Side-chain changes in a minibinder against an Aeromonas phage head closure protein

The target is a phage head closure protein from Aeromonas. Its binding site combines a largely hydrophobic stretch of strand with loops bearing aromatic, proline and charged residues.

Target sequence: MECSPDSWGLLMDRGRLNRRVTFTEQVQGTNDWGEPIEIWTPIIENVPANIRAVTGREGITNGVVLTEQTITIVCDFSPLIKNKHFVSIDDETWRISLVSPDDKYPHCFMNITAKMES

Starting binder, a helical design of 80 residues: SEAARAFARALRSDRARLESLRGQPISPQEYATYERMLAFWEYMLEQIQDADDGQYELRPYAEEVREIIEMLRELLRENQ

Here is the predicted structure of the unmutated complex.
């Protein structure tokens, strides 16, 4: 399997995972007064990741130009991360829209496309 | 898209690997490797089936993924 820790190419590519992200899910809970709320619950914290921003495309709604922000996150593969989940980066929440295998190490790394949670 | 091309390459590579085995027995280490490959493709199929916007791009590959999963299940069953 190409995920051996002794692989020089894989070790060098892991060194580029210089950011830390937390994968979260939104679950229903209650506040201190018993009211239903949505709670952000961590799935995996402080995951080493590489983050690349993708320039947003402009859209027009009622004459207003909207900018959509999208990022690509590369991290070690984990089946706990699902396309319905979210990513917290520097206290900003991003919604996962696509999970795919990494092009160079398809079973070892995963590529995650995420959009800013509005 | 690059994500779709990477997906297709991984799919075709794994399929070719499985076809090259031709029903040959596999070692315990190889068995563990194919167990992980099965889990990986089961994970990918789950993501494709639960898709919203982005994962929808991979839906055309769902049947090929199901085929690889079946090949892997048969391989592992035969070597249990």
């Amino acid at each position: 399997m190409e995920c051996s820790p002794d692989s020089w190419g894989l070790l060098m590519d892991r060194g580029r995972l210089n950011r830390r992200v937390t994968f979260t899910e939104q679950v229903q809970g209650t506040n201190d007064w018993g009211e239903p709320i949505e709670i952000w619950t961590p799935i995996i914290e402080n995951v080493p990741a590489n983050i690349r921003a993708v320039t947003g495309r402009e859209g027009i709604t009622n004459g207003v130009v909207l900018t959509e922000q999208t990022i690509t996150i590369v991290c070690d593969f984990s089946p706990l991360i699902k396309n319905k989940h979210f990513v917290s980066i520097d206290d900003e929440t991003w919604r996962i829209s696509l999970v795919s295998p990494d092009d160079k190490y398809p079973h070892c790394f995963m590529n995650i496309t995420a959009k800013m949670e509005s | 898209s690059e994500a779709a091309r990477a997906f297709a390459r991984a799919l075709r590579s794994d399929r070719a690997r499985l076809e090259s085995l031709r029903g040959q027995p596999i070692s315990p280490q190889e068995y563990a490797t194919y167990e992980r490959m099965l889990a990986f493709w089961e994970y990918m199929l789950e993501q494709i089936q639960d898709a919203d916007d982005g994962q929808y791009e991979l839906r055309p590959y769902a049947e090929e993924v199901r085929e690889i999963i079946e090949m892997l299940r048969e391989l592992l069953r035969e070597n249990q």

At the outset, the binder's second helix lies against target Phe77, Pro79, Val99 and Pro101, with polar contacts to target Lys82 and Asn83. Its first helix meets the target loop from Pro101 to His107, and its third reaches target Leu98. Every structure and outcome here is computed, with no measurement behind it. Each mutant is made from, and compared with, the best design so far, called the incumbent.

1. E46K with Q47W is predicted to impair binding greatly. Binder Glu46 forms a salt bridge with target Lys82, and binder Gln47 hydrogen-bonds to the backbone of target Asn83. The mutant cannot be placed reliably, but like charges facing each other and a bulky ring at a polar contact are plausible causes. The starting design remains the incumbent.

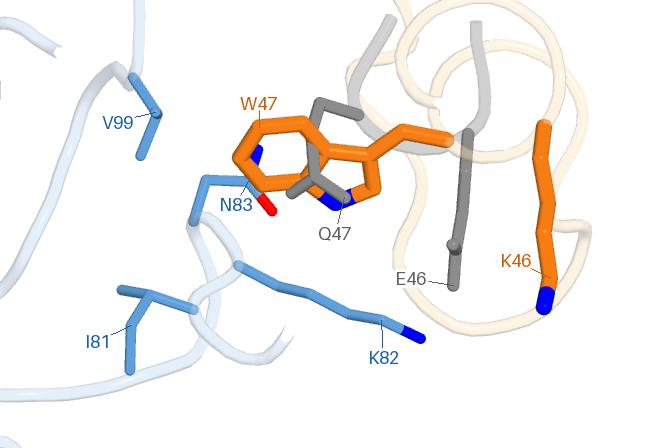
Q47W and E46K beside target Ile81, Lys82, Asn83 and Val99, with old side chains gray, new ones orange and target residues blue. The close-ups each come from a single predicted structure, whose polar contacts are dashed; the text follows the consensus of the predictions, so the two can differ.

2. A10K with F40W also impairs predicted binding severely and is discarded. Binder Ala10 rests on target Pro106, while binder Phe40 sits among target Phe77, Pro101, Pro106 and His107. No dependable complex emerges, so crowding by the larger side chains is only an inference.

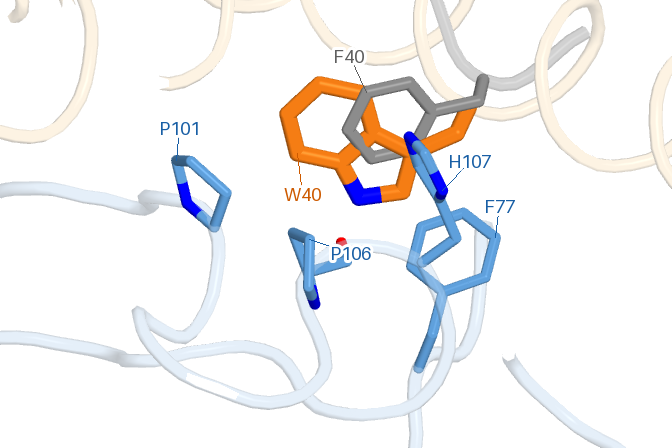
F40W with target Phe77, Pro101, Pro106 and His107.

3. E2D with A39I is predicted to improve binding. Neither position, one at the binder's N-terminal end and the other in its second helix, holds a consistent target contact before or after, so the contacts leave the gain unexplained. Both changes enter the incumbent.

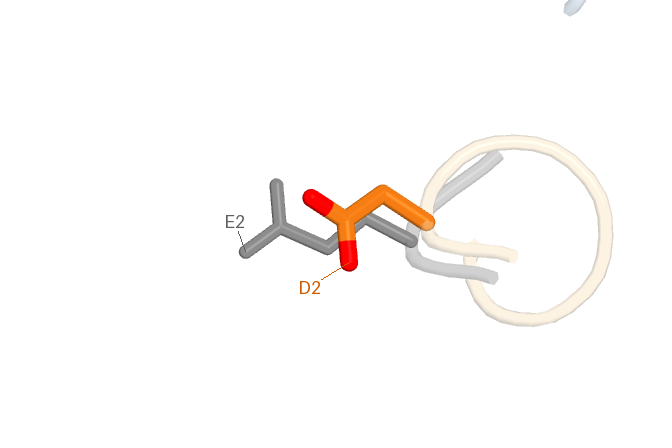
E2D, with no target residue near enough to draw.

4. R36E with L58I leaves predicted binding about the same. Binder Glu36 settles against target Met1, which the arginine only grazes, and isoleucine covers target Leu98 as leucine does, as might be expected of similar aliphatic groups. Other packing shifts in both directions, and the incumbent stands.

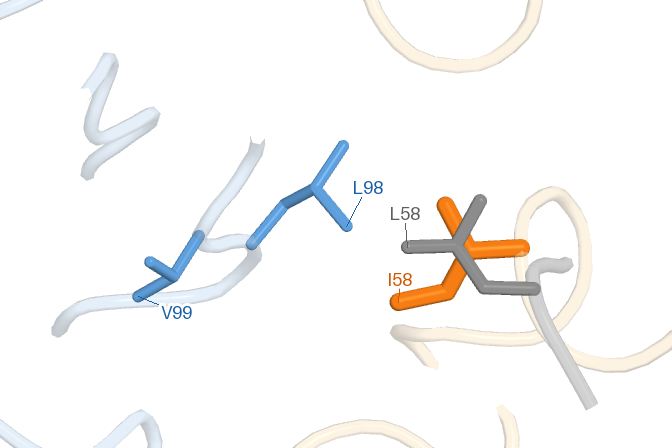
L58I beside target Leu98 and Val99.

5. Y43W and L58F together improve predicted binding. Binder Trp43 retains the tyrosine's packing against target Phe77, Pro79, Val99 and Met110, and its hydrogen bond to the backbone of target Ile81. Binder Phe58 spans target Leu98 and Ser100, and binder Ile39 now meets target Phe77 and Pro79. Broader hydrophobic coverage probably helps, though neither change can be credited alone. Both are kept.

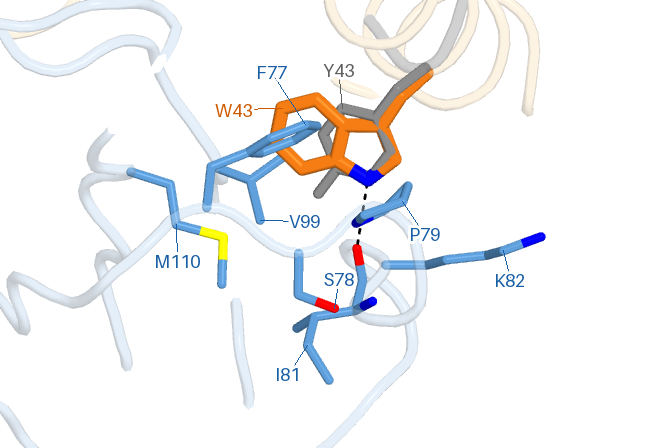
Y43W among target Phe77, Pro79, Ile81, Val99 and Met110.

6. The mutant R36V, M37Q, M44I, Q55E is predicted to impair binding greatly. Binder position 36 loses a salt bridge it has by now formed with target Glu2, position 44 leaves target Ser100 and Pro101, and position 55 gives up its hydrogen bond to the backbone of target Val99. Glutamate lacks glutamine's donor group, which may explain why binder Tyr56 takes over that bond. Nothing is retained.

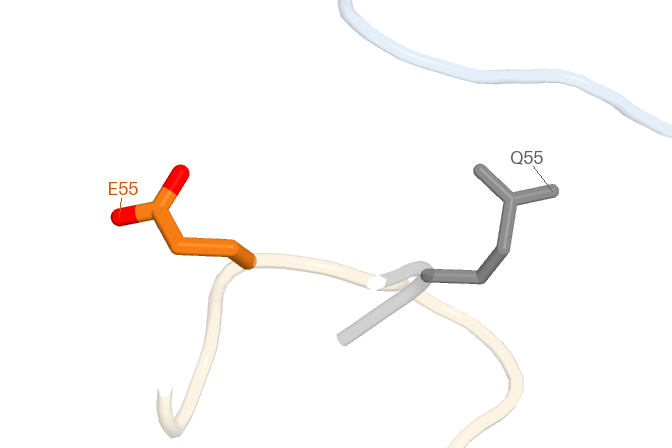
Q55E, with the old binder laid onto the new pose and no target residue close enough to draw.

7. Combining M37D, F40W, E46P and F58H sharply impairs predicted binding. The mutant's position on the target is uncertain. Proline cannot pair with target Lys82 and may distort the second helix, while aspartate and histidine put polar groups where the incumbent lays hydrophobic ones on target His107 and Leu98. The incumbent stays.

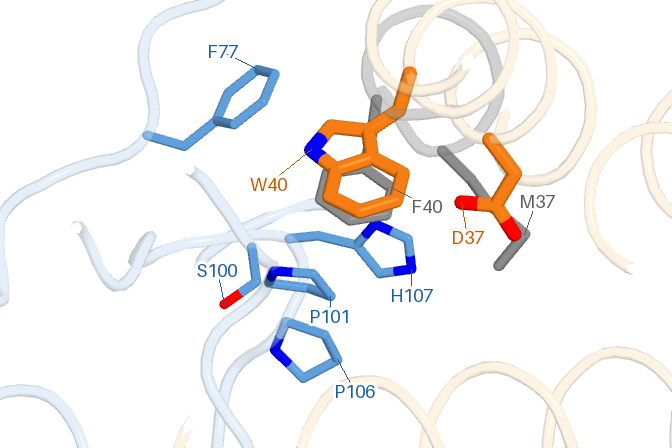
F40W and M37D near target Phe77, Pro101, Pro106 and His107.

8. A6W with A10L is predicted to impair binding by a wide margin. Binder Trp6 still touches target Asp103, and binder Leu10 reaches target Pro101 as well as Pro106. However, binder Arg9 loses its salt bridge to target Asp103, and binder Gln55 slips off target Leu98. This much bulk on the first helix may unsettle the fit, and both changes are dropped.

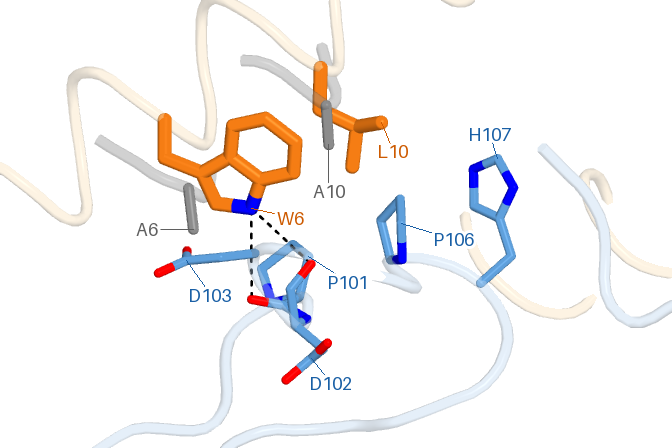
A10L and A6W against target Pro101, Asp103 and Pro106.

9. With F7N and M37N, predicted binding is heavily impaired. The asparagines still touch target Pro101 and His107 respectively, and binder Asn37 even adds a hydrogen bond to that histidine, while binder Ile39 leaves target Phe77. A new hydrogen bond apparently does not repay the loss of hydrophobic surface. The mutant is set aside.

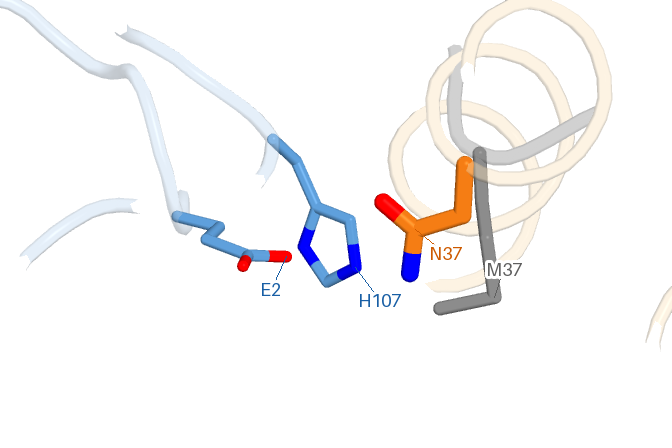
M37N with target Glu2 and His107.

10. R36Q with Q55M makes little difference to predicted binding. Binder position 36 trades its salt bridge for a hydrogen bond to the backbone of target His107, and binder Arg17 pairs with target Glu2 instead. Binder Met55 lacks the glutamine's hydrogen bond but lies against target Asn83, Leu98 and Val99. These exchanges seem to balance, and the incumbent is unchanged.

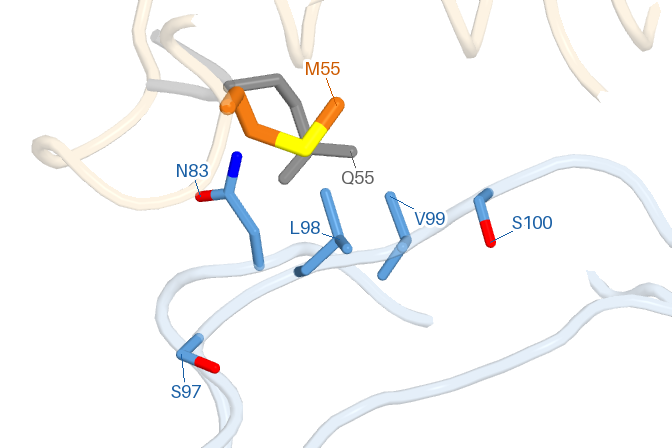
Q55M beside target Asn83, Leu98 and Val99.

11. F40S, W43L, E46D and F58H are together predicted to impair binding greatly. No trustworthy arrangement of the complex is found. The changes remove the binder rings that cover target Phe77 and shorten the acid that reaches target Lys82, so the centre of the interface is probably underfilled. None is carried forward.

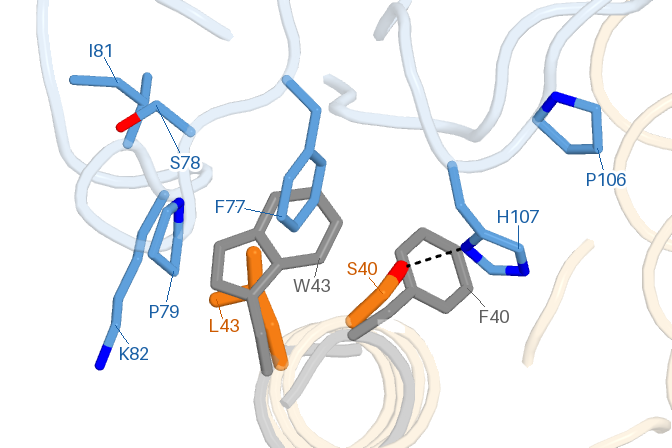
W43L and F40S near target Phe77, Pro79, Pro106 and His107.

12. The set D2E, R17E, W43Y, F58L impairs predicted binding. Apart from R17E, which still only skims target Met1, these changes restore starting residues. Binder Leu58 and Met44 fall short of target Ser100, and binder Ile39 loses target Phe77 and Pro79. This reversal of mutant 5 supports the value of binder Trp43 and Phe58 as a pair, and the incumbent holds.

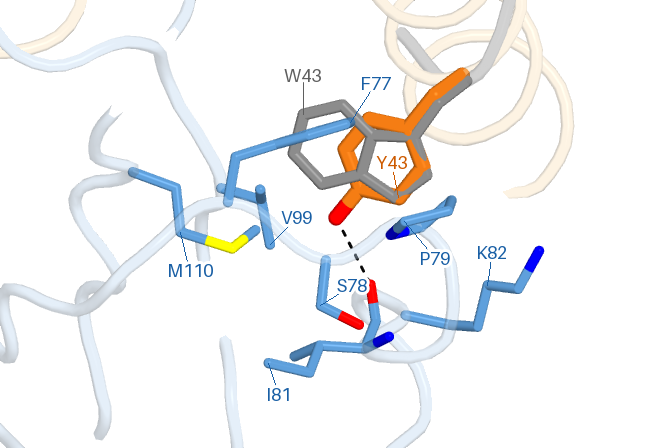
W43Y among target Phe77, Pro79, Ile81, Val99 and Met110.

13. F40W, W43Y, Q47W and D53Y are predicted to impair binding severely. Binder Trp47 loses the glutamine's hydrogen bonds to target Asn83, although the backbone of binder Tyr53 now bonds to that residue. Binder Trp40 leaves target Pro106, Tyr43 leaves target Met110, and Met44 leaves target Ser100 and Pro101. The new tryptophans may prop the second helix away from the surface. The mutant is rejected.

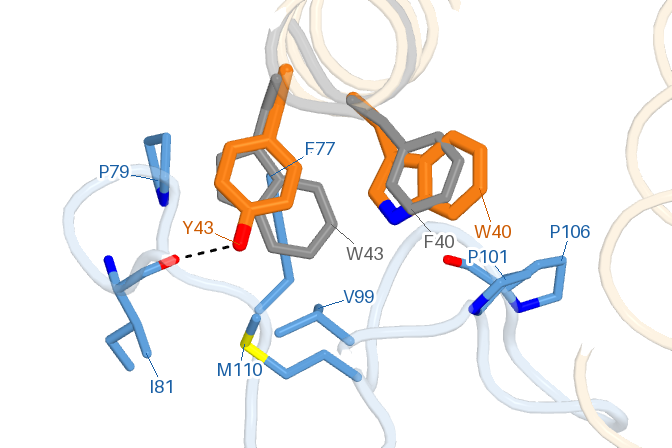
W43Y and F40W with target Phe77, Pro79, Val99, Pro101 and Met110.

14. R17F with E46W brings a large impairment in predicted binding. Binder Phe17 has no lasting contact, where the arginine has only a marginal one. Binder Trp46 still leans on target Lys82 but cannot pair with its charge. The lost salt bridge is a likely cause, though it is not isolated here, and neither change is kept.

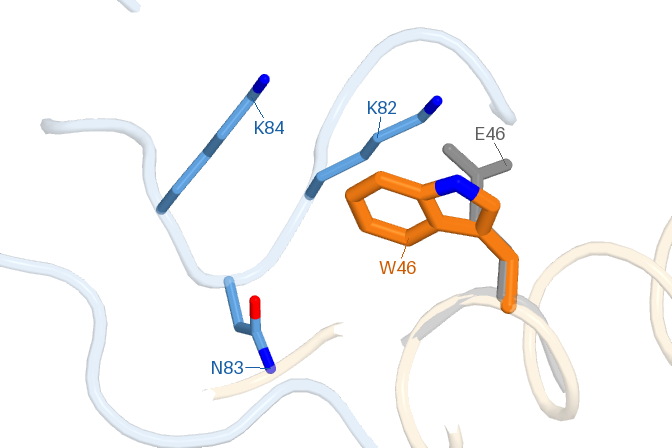
E46W beside target Lys82, Asn83 and Lys84.

15. The mutant R9M, R36A, M37S, F40Y is predicted to impair binding greatly. The salt bridges to target Asp103 and Glu2 disappear, binder Ser37 no longer covers target His107, and binder Tyr40 loses target Pro101 and Pro106. A hydroxyl may suit those nonpolar rings poorly, but the losses cannot be separated. The incumbent remains.

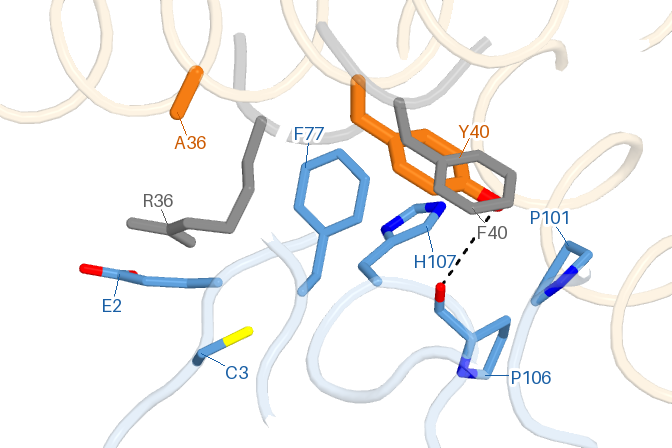
F40Y and R36A near target Glu2, Cys3, Phe77, Pro101 and His107.

16. After A3K, R9E, F40M and D53N, predicted binding is essentially unchanged. Binder Glu9 loses target Asp103, while binder Met40, flexible and nonpolar, still meets target Phe77 and Pro101. Binder Lys3 gains contact with target Leu98 and Asn111, and binder Asn53 with target Asn83 and Lys84. Either the salt bridge and aromatic ring are dispensable or the new contacts compensate. The changes are not adopted.

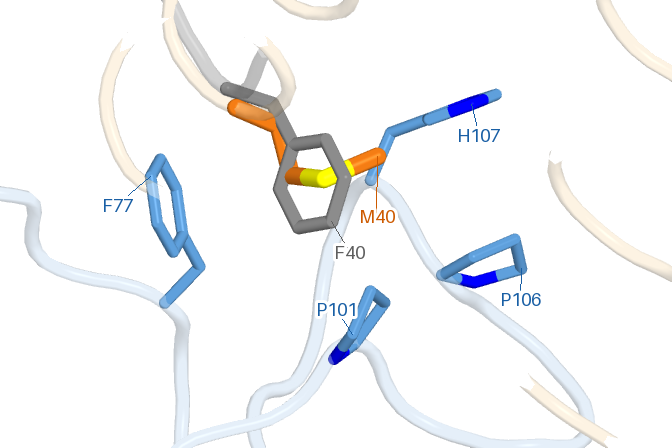
F40M with target Phe77, Pro101, Pro106 and His107.

17. A3P, A6I, A10V and Q47N are together predicted to improve binding. Binder Pro3 rests on target Leu98, which the alanine only brushes, and binder Ile6 and Val10 keep their contacts with target Asp103 and Pro106. Binder Asn47 preserves the hydrogen bonds to target Asn83 and also packs against it. Modest adjustments of size may tighten the fit, and the whole set enters the incumbent.

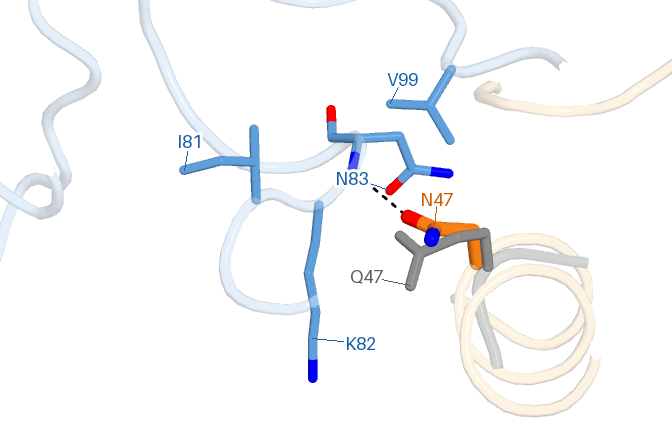
Q47N beside target Ile81, Lys82, Asn83 and Val99.

18. I6F with D50P strongly impairs predicted binding. Binder Phe6 stays against target Asp103, and binder Pro50 makes only glancing contact. Although binder Asp52 gains a salt bridge to target Arg95, binder Gln55 loses target Leu98 and Val99, and binder Met44 leaves target Ser100. The proline may reshape its loop, or the ring may displace the first helix. Both are discarded.

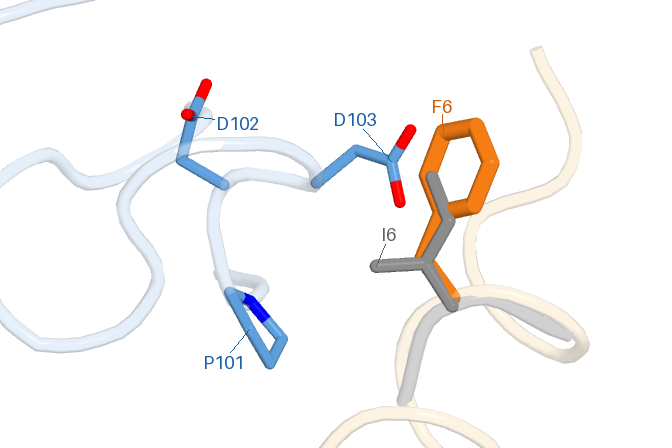
I6F against target Pro101, Asp102 and Asp103.

The best design is mutant 17, which carries E2D, A3P, A6I, A10V, A39I, Y43W, Q47N and L58F. It is predicted to bind far better than the start, and its interface is modelled with confidence.

Final binder: SDPARIFARVLRSDRARLESLRGQPISPQEYATYERMLIFWEWMLENIQDADDGQYEFRPYAEEVREIIEMLRELLRENQ

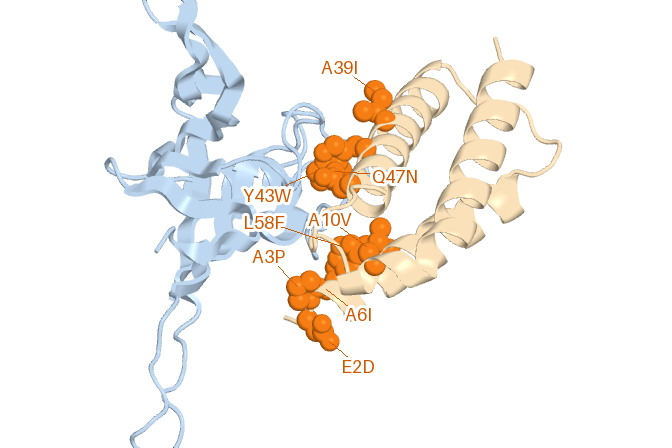
The whole final complex, with the target pale blue, the binder pale orange and side chains that differ from the start as orange spheres.

Against this target, the predictions favor a hydrophobic face on the binder's second helix, formed by Met37, Ile39, Phe40, Trp43 and Met44, over target Phe77, Pro79, Val99, Pro101 and His107. Binder position 43 suits a large aromatic group that can also hydrogen-bond to the target backbone, with tryptophan faring best alongside Phe58 on target Leu98. Beside this face, they favor binder Glu46 opposite target Lys82 and an amide at position 47 for target Asn83. On the first helix, the preferred residues are Phe7 and compact nonpolar side chains at 3, 6 and 10. Methionine appears tolerable in place of binder Phe40 or Gln55.

The predictions disfavor polar replacements at binder positions 7, 37 and 58, aromatic rings at 6, long side chains at 10, tryptophan at 40 or 47, tyrosine or serine at 40, glutamate at 55, proline at 50, and loss of Glu46. Because every mutant combines changes, each of these preferences is an inference from patterns across mutants.